# Fitting a nanobody to a Saccharospirillum ferredoxin

This site on a ferredoxin from Saccharospirillum poses a problem of mixed chemistry. Aliphatic and aromatic side chains lie among charged ones and exposed backbone groups, so a binder has to cover greasy surface without stranding polar atoms that would otherwise be in water.

The target sequence, which may be one domain of the protein: MYVLITSKPNEYQAIPGEGLSPVKQFDYFFFNKKRSVFTIAEVTGPGARVVIQEVGENGTRNSIPVKFFESFESVQAAEKELASLAQAGAMDTELVESEVA

The starting nanobody (VHH): EVQLVESGGGLVQAGGSLRLFCAASGFTVSSYAMAWLRQAPGKRREWVALIKRSGSTEYADSVKDRFTISRDNAKNTVSLQMNSLKPEDTAIYFCARKGYSEPDLWGQGTQVTVSS

Predicted structure:
């Protein structure tokens, strides 16, 4: 089982916690500006969580159970969701695979 | 303009029930995952319930079998039925439209106070 999580530059970072293993990552560009980073992560253990760290000096940190995220049966299913998102956006959108951190 | 407006909060005795409502404007609720979150005084915000685009639901363990999230596509609303309320359910409850990780639209919140 896989989940799709996103980070938004200058807003928050979504960090796969214990029980999640990142598999693929994509940078999402809108008019050549990076708007989001999408991570496909495999659920590898019970009690898996995503950590949301807000950007900034007083940014909060929140650990969220993985069940509150959209899940996919395969990496390919998650990639199809991303491709659909990019096509539904503006003409000047681009999805570029990047290295998993 | 897109917005979410919560209603239905109030004071209720332990063991009682309350139904929260969330009216959405500017978008169709069935096109998004919709959620209820809550924040008690001095506590971190927590996810309470989620209704996914498919209509499937998820709940925090602390409210499972007591709370029910539902969606009315004709009225473009989301609601939270809260039964068997406990003092620890006291919080500001927020309706939210979920992005892939964090909500991308929030309501102003509605206070729920459960007295013993």
């Amino acid at each position: 089982m896989y989940v799709l999580i996103t980070s938004k530059p200058n807003e928050y970072q979504a960090i796969p916690g214990e029980g999640l293993s990142p598999v693929k990552q994509f940078d999402y560009f809108f008019f050549n500006k990076k708007r989001s980073v999408f991570t496909i992560a495999e659920v590898t253990g019970p009690g898996a969580r995503v950590v949301i760290q807000e950007v900034g000096e007083n940014g909060t940190r929140n650990s969220i159970p993985v069940k509150f995220f959209e899940s996919f049966e395969s990496v390919q299913a998650a990639e199809k969701e991303l491709a659909s998102l990019a096509q539904a956006g503006a003409m000047d959108t681009e999805l570029v695979e990047s290295e998993v951190a | 303009e897109v917005q979410l407006v919560e209603s239905g909060g109030g004071l209720v005795q332990a063991g009682g029930s309350l139904r929260l409502f969330c009216a959405a404007s500017g978008f169709t609720v069935s096109s998004y995952a919709m959620a209820w979150l809550r924040q008690a005084p001095g506590k971190r915000r927590e996810w309470v319930a989620l209704i996914k685009r498919s209509g499937s639901t998820e709940y925090a363990d602390s409210v499972k079998d007591r709370f029910t999230i539902s969606r009315d596509n004709a009225k473009n609303t989301v609601s939270l039925q809260m039964n068997s309320l406990k003092p620890e359910d006291t919080a500001i409850y927020f309706c939210a439209r979920k992005g892939y990780s964090e909500p991308d639209l929030w309501g102003q919140g509605t206070q729920v106070t459960v007295s013993s």

All structures and outcomes here come from computation, and none has been measured. Numbering is sequential along each chain and follows no antibody scheme.

At the start, the binder's CDR3 lies against the target's strands, with Tyr100 also reaching the target's helical Glu81. CDR2 meets the target loop around Lys67 and Phe68. From the framework, Trp47 rests on target Ile64 and Phe68, Asp61 pairs with target Lys67, and Arg44 and Arg45 hydrogen-bond to target Arg61 and Asn62.

Each design makes substitutions in the working design, the best binder so far, and is compared with it.

## 1. p.Arg53Trp

With p.Arg53Trp, computed binding goes down sharply. The binder's Arg53, in CDR2, forms a salt bridge with target Glu81, whereas the tryptophan design has no reliable placement on the target. Replacing a flexible cation with a rigid, neutral ring probably suits this acidic spot poorly.

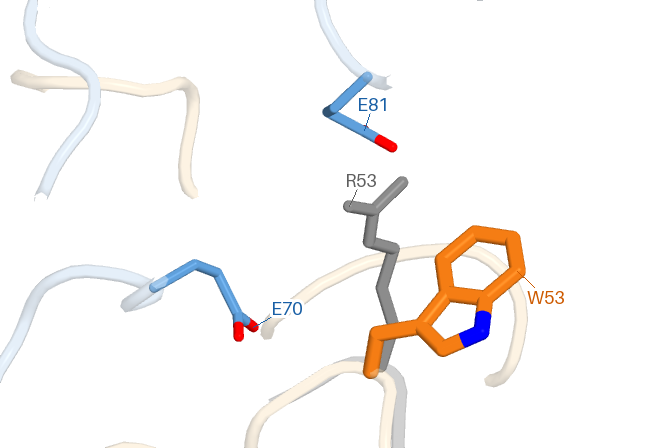
Close-up of p.Arg53Trp with target Glu70 and Glu81, showing the old side chain in gray, the new one in orange and target residues in blue. Throughout, dashed lines are the polar contacts of just the one model drawn; some don't hold up in repeat predictions, and the text doesn't count them.

## 2. p.Tyr59His/p.Glu102Val

The pair p.Tyr59His/p.Glu102Val is expected to help, and becomes the working design. In CDR2, His59 keeps the backbone hydrogen bond to target Lys67. In CDR3, Val102 touches target Tyr12 and Ile52, as the glutamate does. Valine plausibly covers these hydrophobic side chains without the cost of partly burying a charge, but neither substitution can be credited alone.

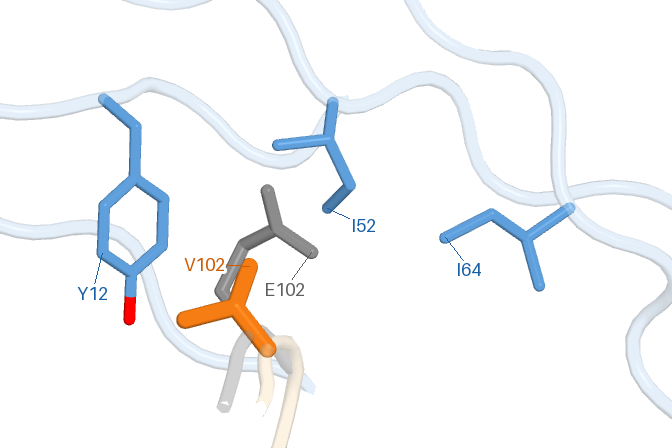
The p.Glu102Val substitution beside target Tyr12, Ile52 and Ile64.

## 3. p.Arg53Tyr

Computed binding goes down with p.Arg53Tyr. In the working design, the binder's Arg53 now bridges both target Glu70 and Glu81, and also meets Glu70 through packing and a backbone hydrogen bond. Tyrosine only grazes Glu70. Its hydroxyl appears to be a poor replacement for a positive charge between acids.

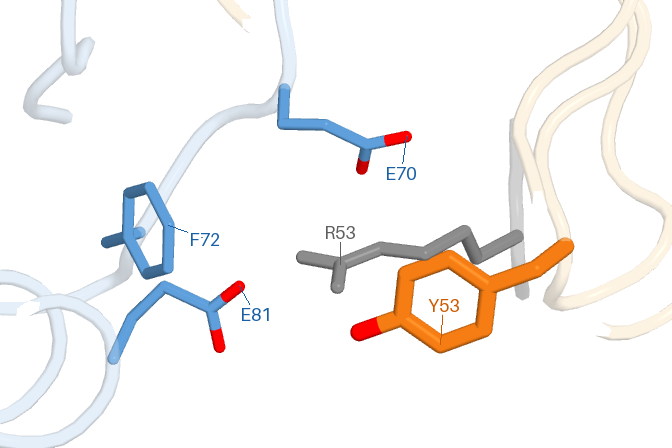
Target Glu70, Phe72 and Glu81 around p.Arg53Tyr.

## 4. p.Ala33Gly/p.Tyr100Ala

Together, p.Ala33Gly/p.Tyr100Ala are expected to hurt. The binder's Tyr100 lies across target Leu4, Thr6, Phe38 and Glu81 and hydrogen-bonds to that glutamate; alanine reaches only Thr6. In CDR1, glycine gives up Ala33's contact with target Glu70.

Binder Ser101 gains packing and a hydrogen bond with target Tyr12, but binder Lys52 and Arg53 lose part of their hold on target Phe69 and Glu70. Lost surface coverage is a likely cause, though the two truncations cannot be separated.

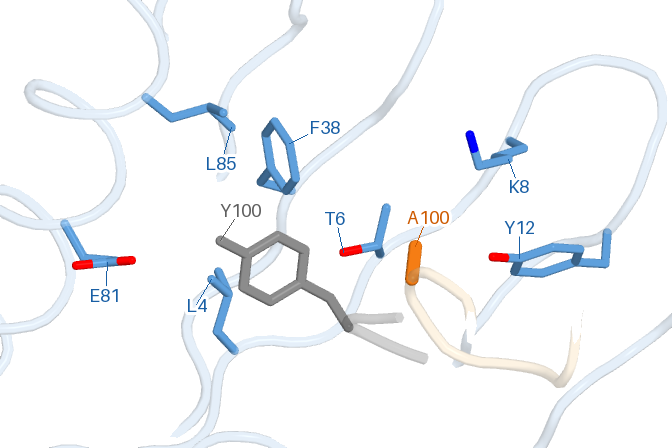
The p.Tyr100Ala substitution with target residues including Leu4, Thr6, Phe38 and Glu81.

## 5. p.Val102Trp

Under p.Val102Trp, computed binding goes down. The tryptophan keeps valine's contacts with target Tyr12 and Ile52 and extends to Asn62 and Ile64, so the contacts alone do not explain the result. A large ring may simply be harder to seat here.

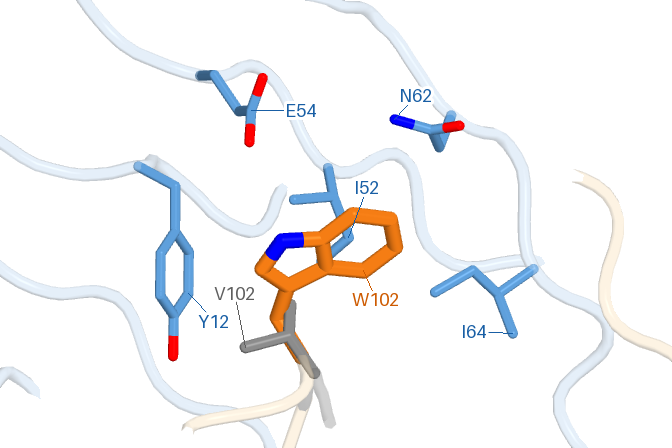
A view of p.Val102Trp with target Tyr12, Ile52, Asn62 and Ile64.

## 6. p.Ala33His/p.Tyr100Lys

The combination p.Ala33His/p.Tyr100Lys is expected to hurt badly, and no dependable complex emerges. Lysine could in principle pair with target Glu81, but lacks the flat face that binder Tyr100 offers to target Leu4 and Phe38. Histidine adds bulk where binder Ala33 already touches target Glu70. Either could be responsible.

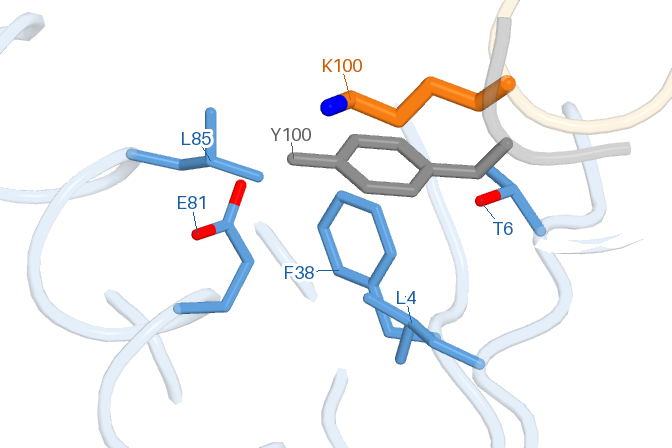
Target Leu4, Thr6, Phe38 and Glu81 near p.Tyr100Lys.

## 7. p.Ser101Asn

With p.Ser101Asn, computed binding goes down steeply. The binder's Ser101, in CDR3, sits against target Thr6 and hydrogen-bonds to its backbone. Asparagine is also polar, yet leaves the binder's position uncertain. This suggests that the serine's short reach matters as well as its polarity.

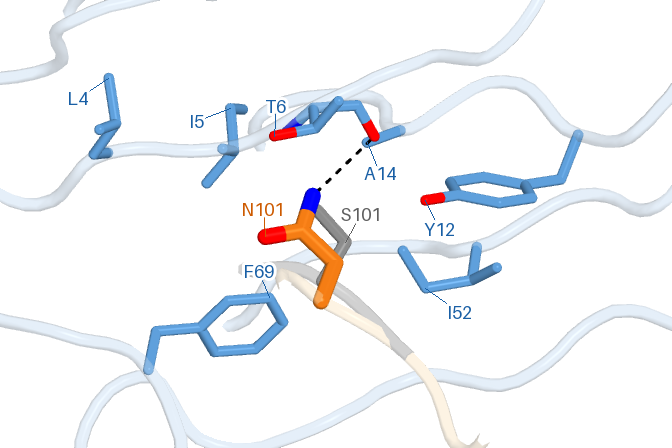
Close-up of p.Ser101Asn with target Ile5, Thr6 and Tyr12.

## 8. p.Leu50Val

The p.Leu50Val substitution is expected to help, and is carried forward. This CDR2 position rests on target Phe68 before and after, while binder Lys98 loses its hydrogen bond to the Phe68 backbone. The contacts do not account for the gain, although a compact, beta-branched side chain may settle more readily against the ring.

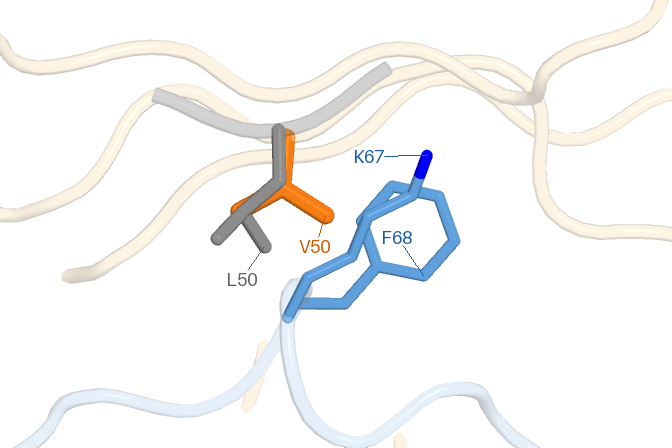
The p.Leu50Val substitution next to target Lys67 and Phe68.

## 9. p.Ser101Phe

For p.Ser101Phe, computed binding goes down a long way, with no credible arrangement of the two proteins. Phenylalanine cannot reproduce the serine hydroxyl's hydrogen bonding, and its ring probably crowds the target strand at Thr6.

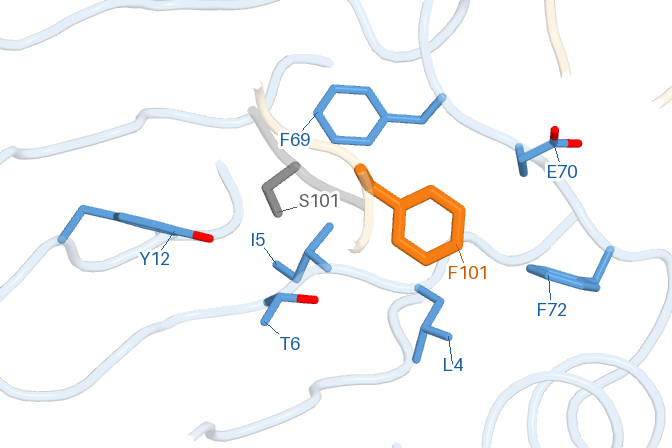
A view of p.Ser101Phe with target Thr6, Tyr12 and Phe69.

## 10. p.Lys52Glu

The charge reversal p.Lys52Glu is expected to hurt severely. The binder's Lys52, in CDR2, hydrogen-bonds to the backbone of target Lys67 and Phe69 and lies against Glu70. The glutamate design cannot be placed with confidence. A carboxylate cannot donate to backbone carbonyls and would probably be repelled by the neighbouring target acid.

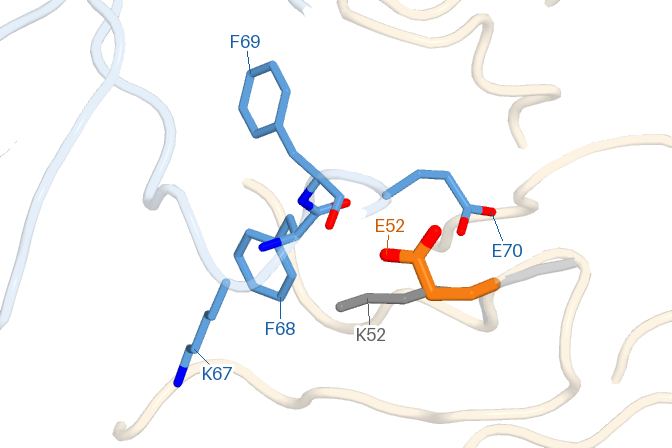
The p.Lys52Glu variant laid onto the earlier design's pose, with target Lys67, Phe69 and Glu70.

## 11. p.Val50Gln

Computed binding goes down heavily with p.Val50Gln. The binder's Val50 offers a hydrocarbon surface to target Phe68, and with glutamine the model finds no convincing fit. An amide pressed against that ring would likely shed water without gaining hydrogen-bond partners.

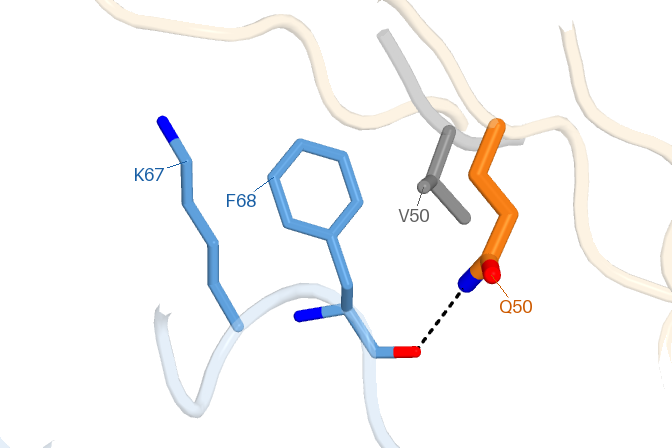
Target Lys67 and Phe68 beside p.Val50Gln.

## 12. p.His59Trp

With p.His59Trp, computed binding stays about level, and the working design keeps histidine. Both residues make the backbone hydrogen bond to target Lys67, as the original tyrosine does. That contact seems largely indifferent to which ring this CDR2 position carries.

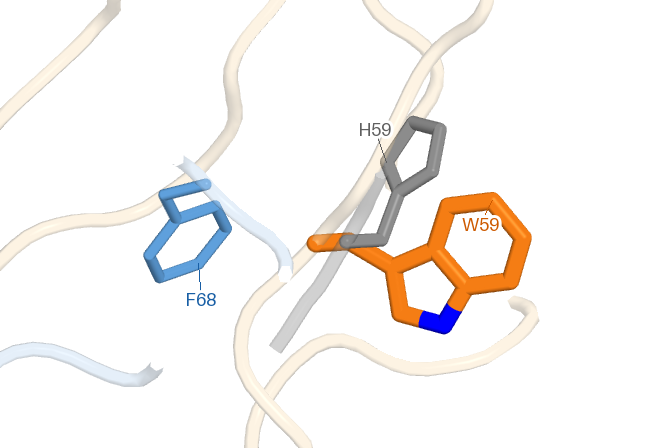
Close-up of p.His59Trp with target Phe68.

## 13. p.Ser101Pro

The p.Ser101Pro substitution is expected to hurt. Proline trades serine's contacts with target Thr6 for packing against target Ile52, Ile64 and Phe69. Next door, binder Tyr100 gains a backbone-to-backbone hydrogen bond with Thr6 but stops packing against Thr6 and Phe38. The rigid ring appears to reseat CDR3, with new contacts that do not repay those lost.

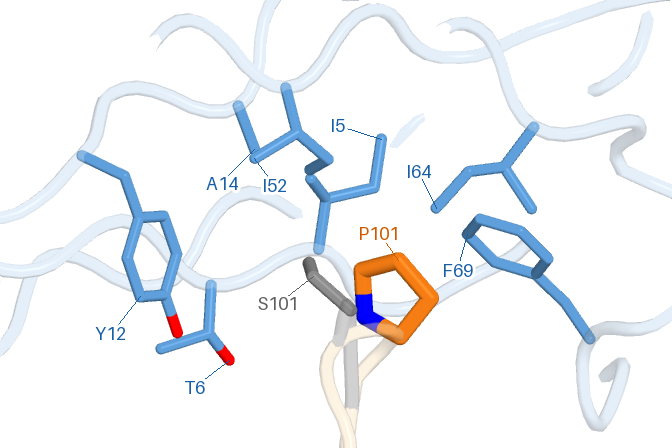
The p.Ser101Pro substitution with target Thr6, Ile52, Ile64 and Phe69.

## 14. p.Lys98Arg/p.Ser101Arg

With p.Lys98Arg/p.Ser101Arg, both in CDR3, computed binding goes down drastically and the complex is poorly defined. The binder's Lys98 only brushes target Phe68 and Phe69, and arginine preserves its charge. Replacing Ser101 at target Thr6 is the likelier culprit, given the other substitutions there, but this design does not isolate it.

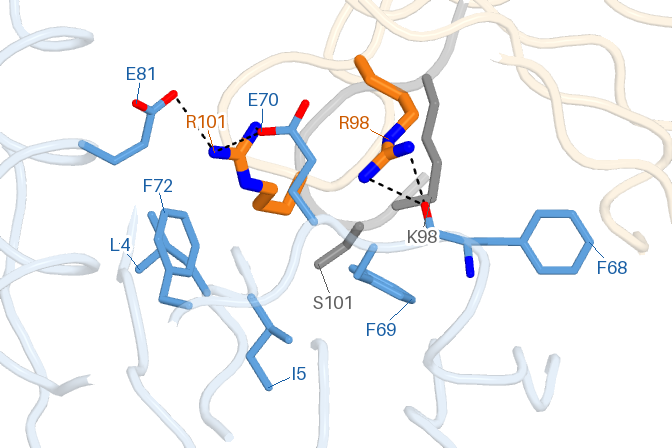
A view of p.Lys98Arg/p.Ser101Arg with target Ile5, Phe68, Phe69 and Glu70.

## 15. p.Val50Arg

A large drop in computed binding follows p.Val50Arg, and no trustworthy pose remains. Arginine can stack on aromatic rings, but where valine meets target Phe68 it probably brings too much length and a charge that is costly to bury.

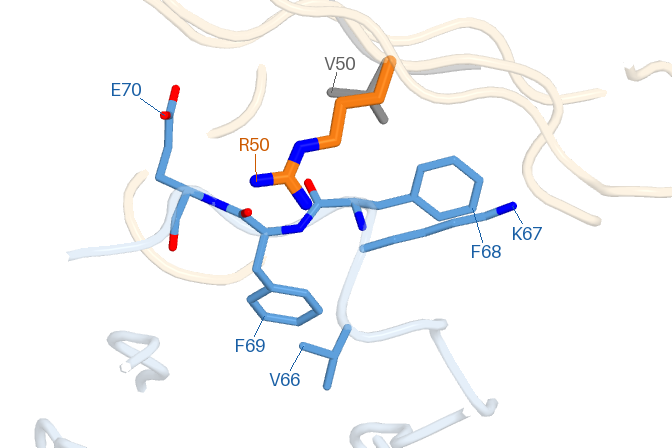
The p.Val50Arg variant superimposed on the earlier design's pose, with target Lys67, Phe68 and Glu70.

## 16. p.Val50Ile

With p.Val50Ile, computed binding goes up, and this becomes the working design. Isoleucine keeps the contact with target Phe68. Elsewhere, binder Ala33 regains packing against target Glu70 and binder Lys98 settles on target Phe69, while binder Glu58 leaves Phe68. Adding one carbon while keeping valine's beta branch may fill the space more snugly.

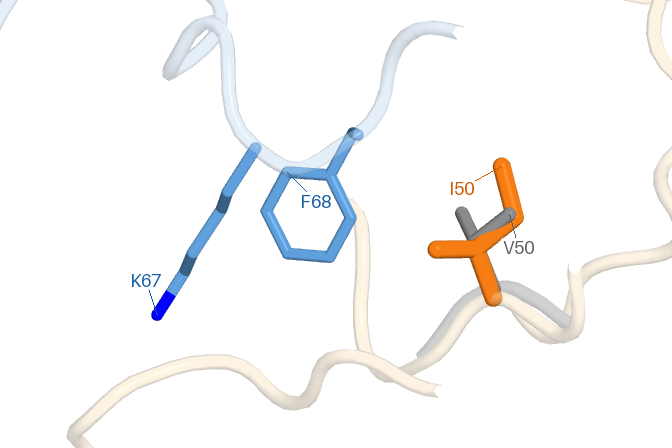
Close-up of p.Val50Ile with target Lys67 and Phe68.

## 17. p.Arg53Lys

The conservative p.Arg53Lys substitution is expected to hurt. Lysine retains the salt bridge to target Glu81, along with the packing and backbone hydrogen bond at Glu70, but loses the Glu70 salt bridge. Arginine's broad guanidinium seems able to span both acids in a way that a single amine does not.

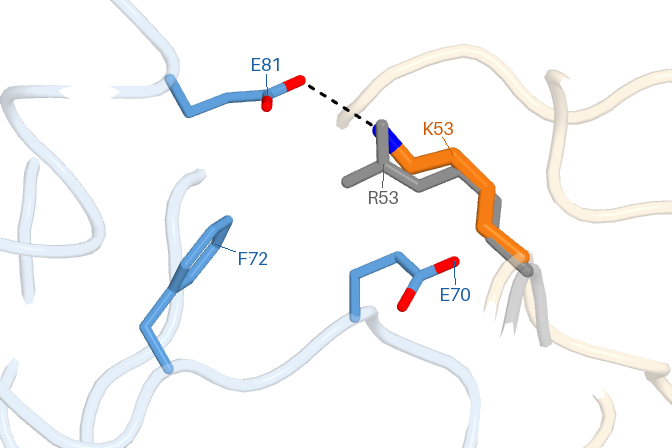
Target Glu70, Phe72 and Glu81 with p.Arg53Lys.

## 18. p.Ser101Trp

Computed binding goes down very markedly with p.Ser101Trp. The serine's close fit at target Thr6 gives way to a design with no settled position on the target. As with asparagine and phenylalanine, lack of room is a reasonable inference.

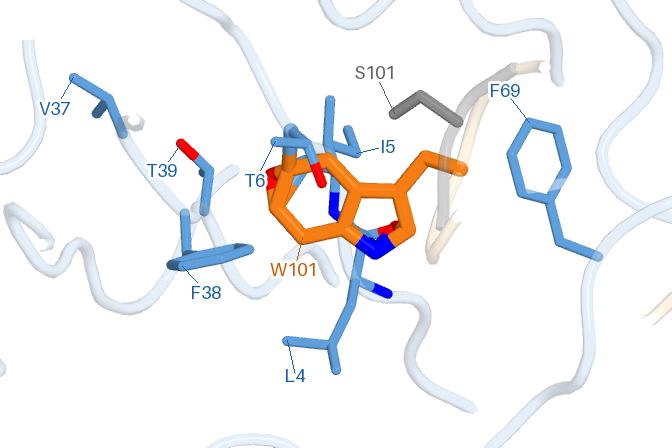
The p.Ser101Trp substitution with target Leu4, Thr6, Phe38 and Phe69.

## 19. p.Ile50Lys/p.Glu58Asp

The CDR2 pair p.Ile50Lys/p.Glu58Asp is expected to hurt greatly, and yields no reliable complex. Lysine puts a charge where isoleucine meets target Phe68, while aspartate shortens the side chain lying against target Lys67. The glutamine and arginine results cast suspicion on binder position 50, though the aspartate may contribute.

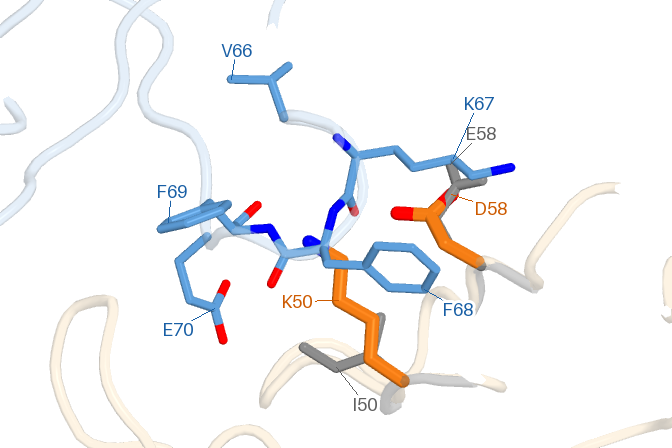
The p.Ile50Lys/p.Glu58Asp variant laid onto the earlier design's pose, with target Lys67, Phe68 and Glu70.

## The final design and what this target wants

The best binder overall is design 16, which differs from the start by p.Leu50Ile/p.Tyr59His/p.Glu102Val. Its computed binding is far above that of the starting nanobody, and its interface is predicted with confidence.

Its sequence: EVQLVESGGGLVQAGGSLRLFCAASGFTVSSYAMAWLRQAPGKRREWVAIIKRSGSTEHADSVKDRFTISRDNAKNTVSLQMNSLKPEDTAIYFCARKGYSVPDLWGQGTQVTVSS

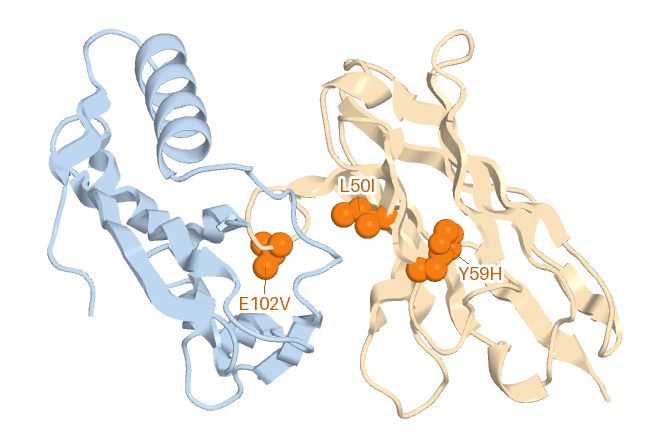
The whole final complex, with the target in pale blue, the binder in pale orange and side chains that differ from the start as orange spheres.

Along the target loop, the predictions favor a compact aliphatic residue at binder position 50 against Phe68, with isoleucine the best tried. They favor Lys52 for hydrogen bonding to the loop's backbone and Arg53 for spanning target Glu70 and Glu81. Binder position 59 works through its backbone and accepts histidine or tryptophan about equally. The framework's Arg44, Trp47 and Asp61 also hold the target, but go untested.

On the target's strands, the predictions favor a small serine at binder position 101 beside Thr6, and valine over tryptophan at 102 against Tyr12 and Ile52. They also support keeping binder Tyr100, with its ring packing and hydrogen bond to target Glu81, and the small Ala33, although these two are only ever changed together.

The things to avoid, on this modelled evidence, are long polar or charged side chains at binder position 50, an acid at 52, aromatic rings or lysine in place of Arg53, and proline or anything bulkier than serine at 101.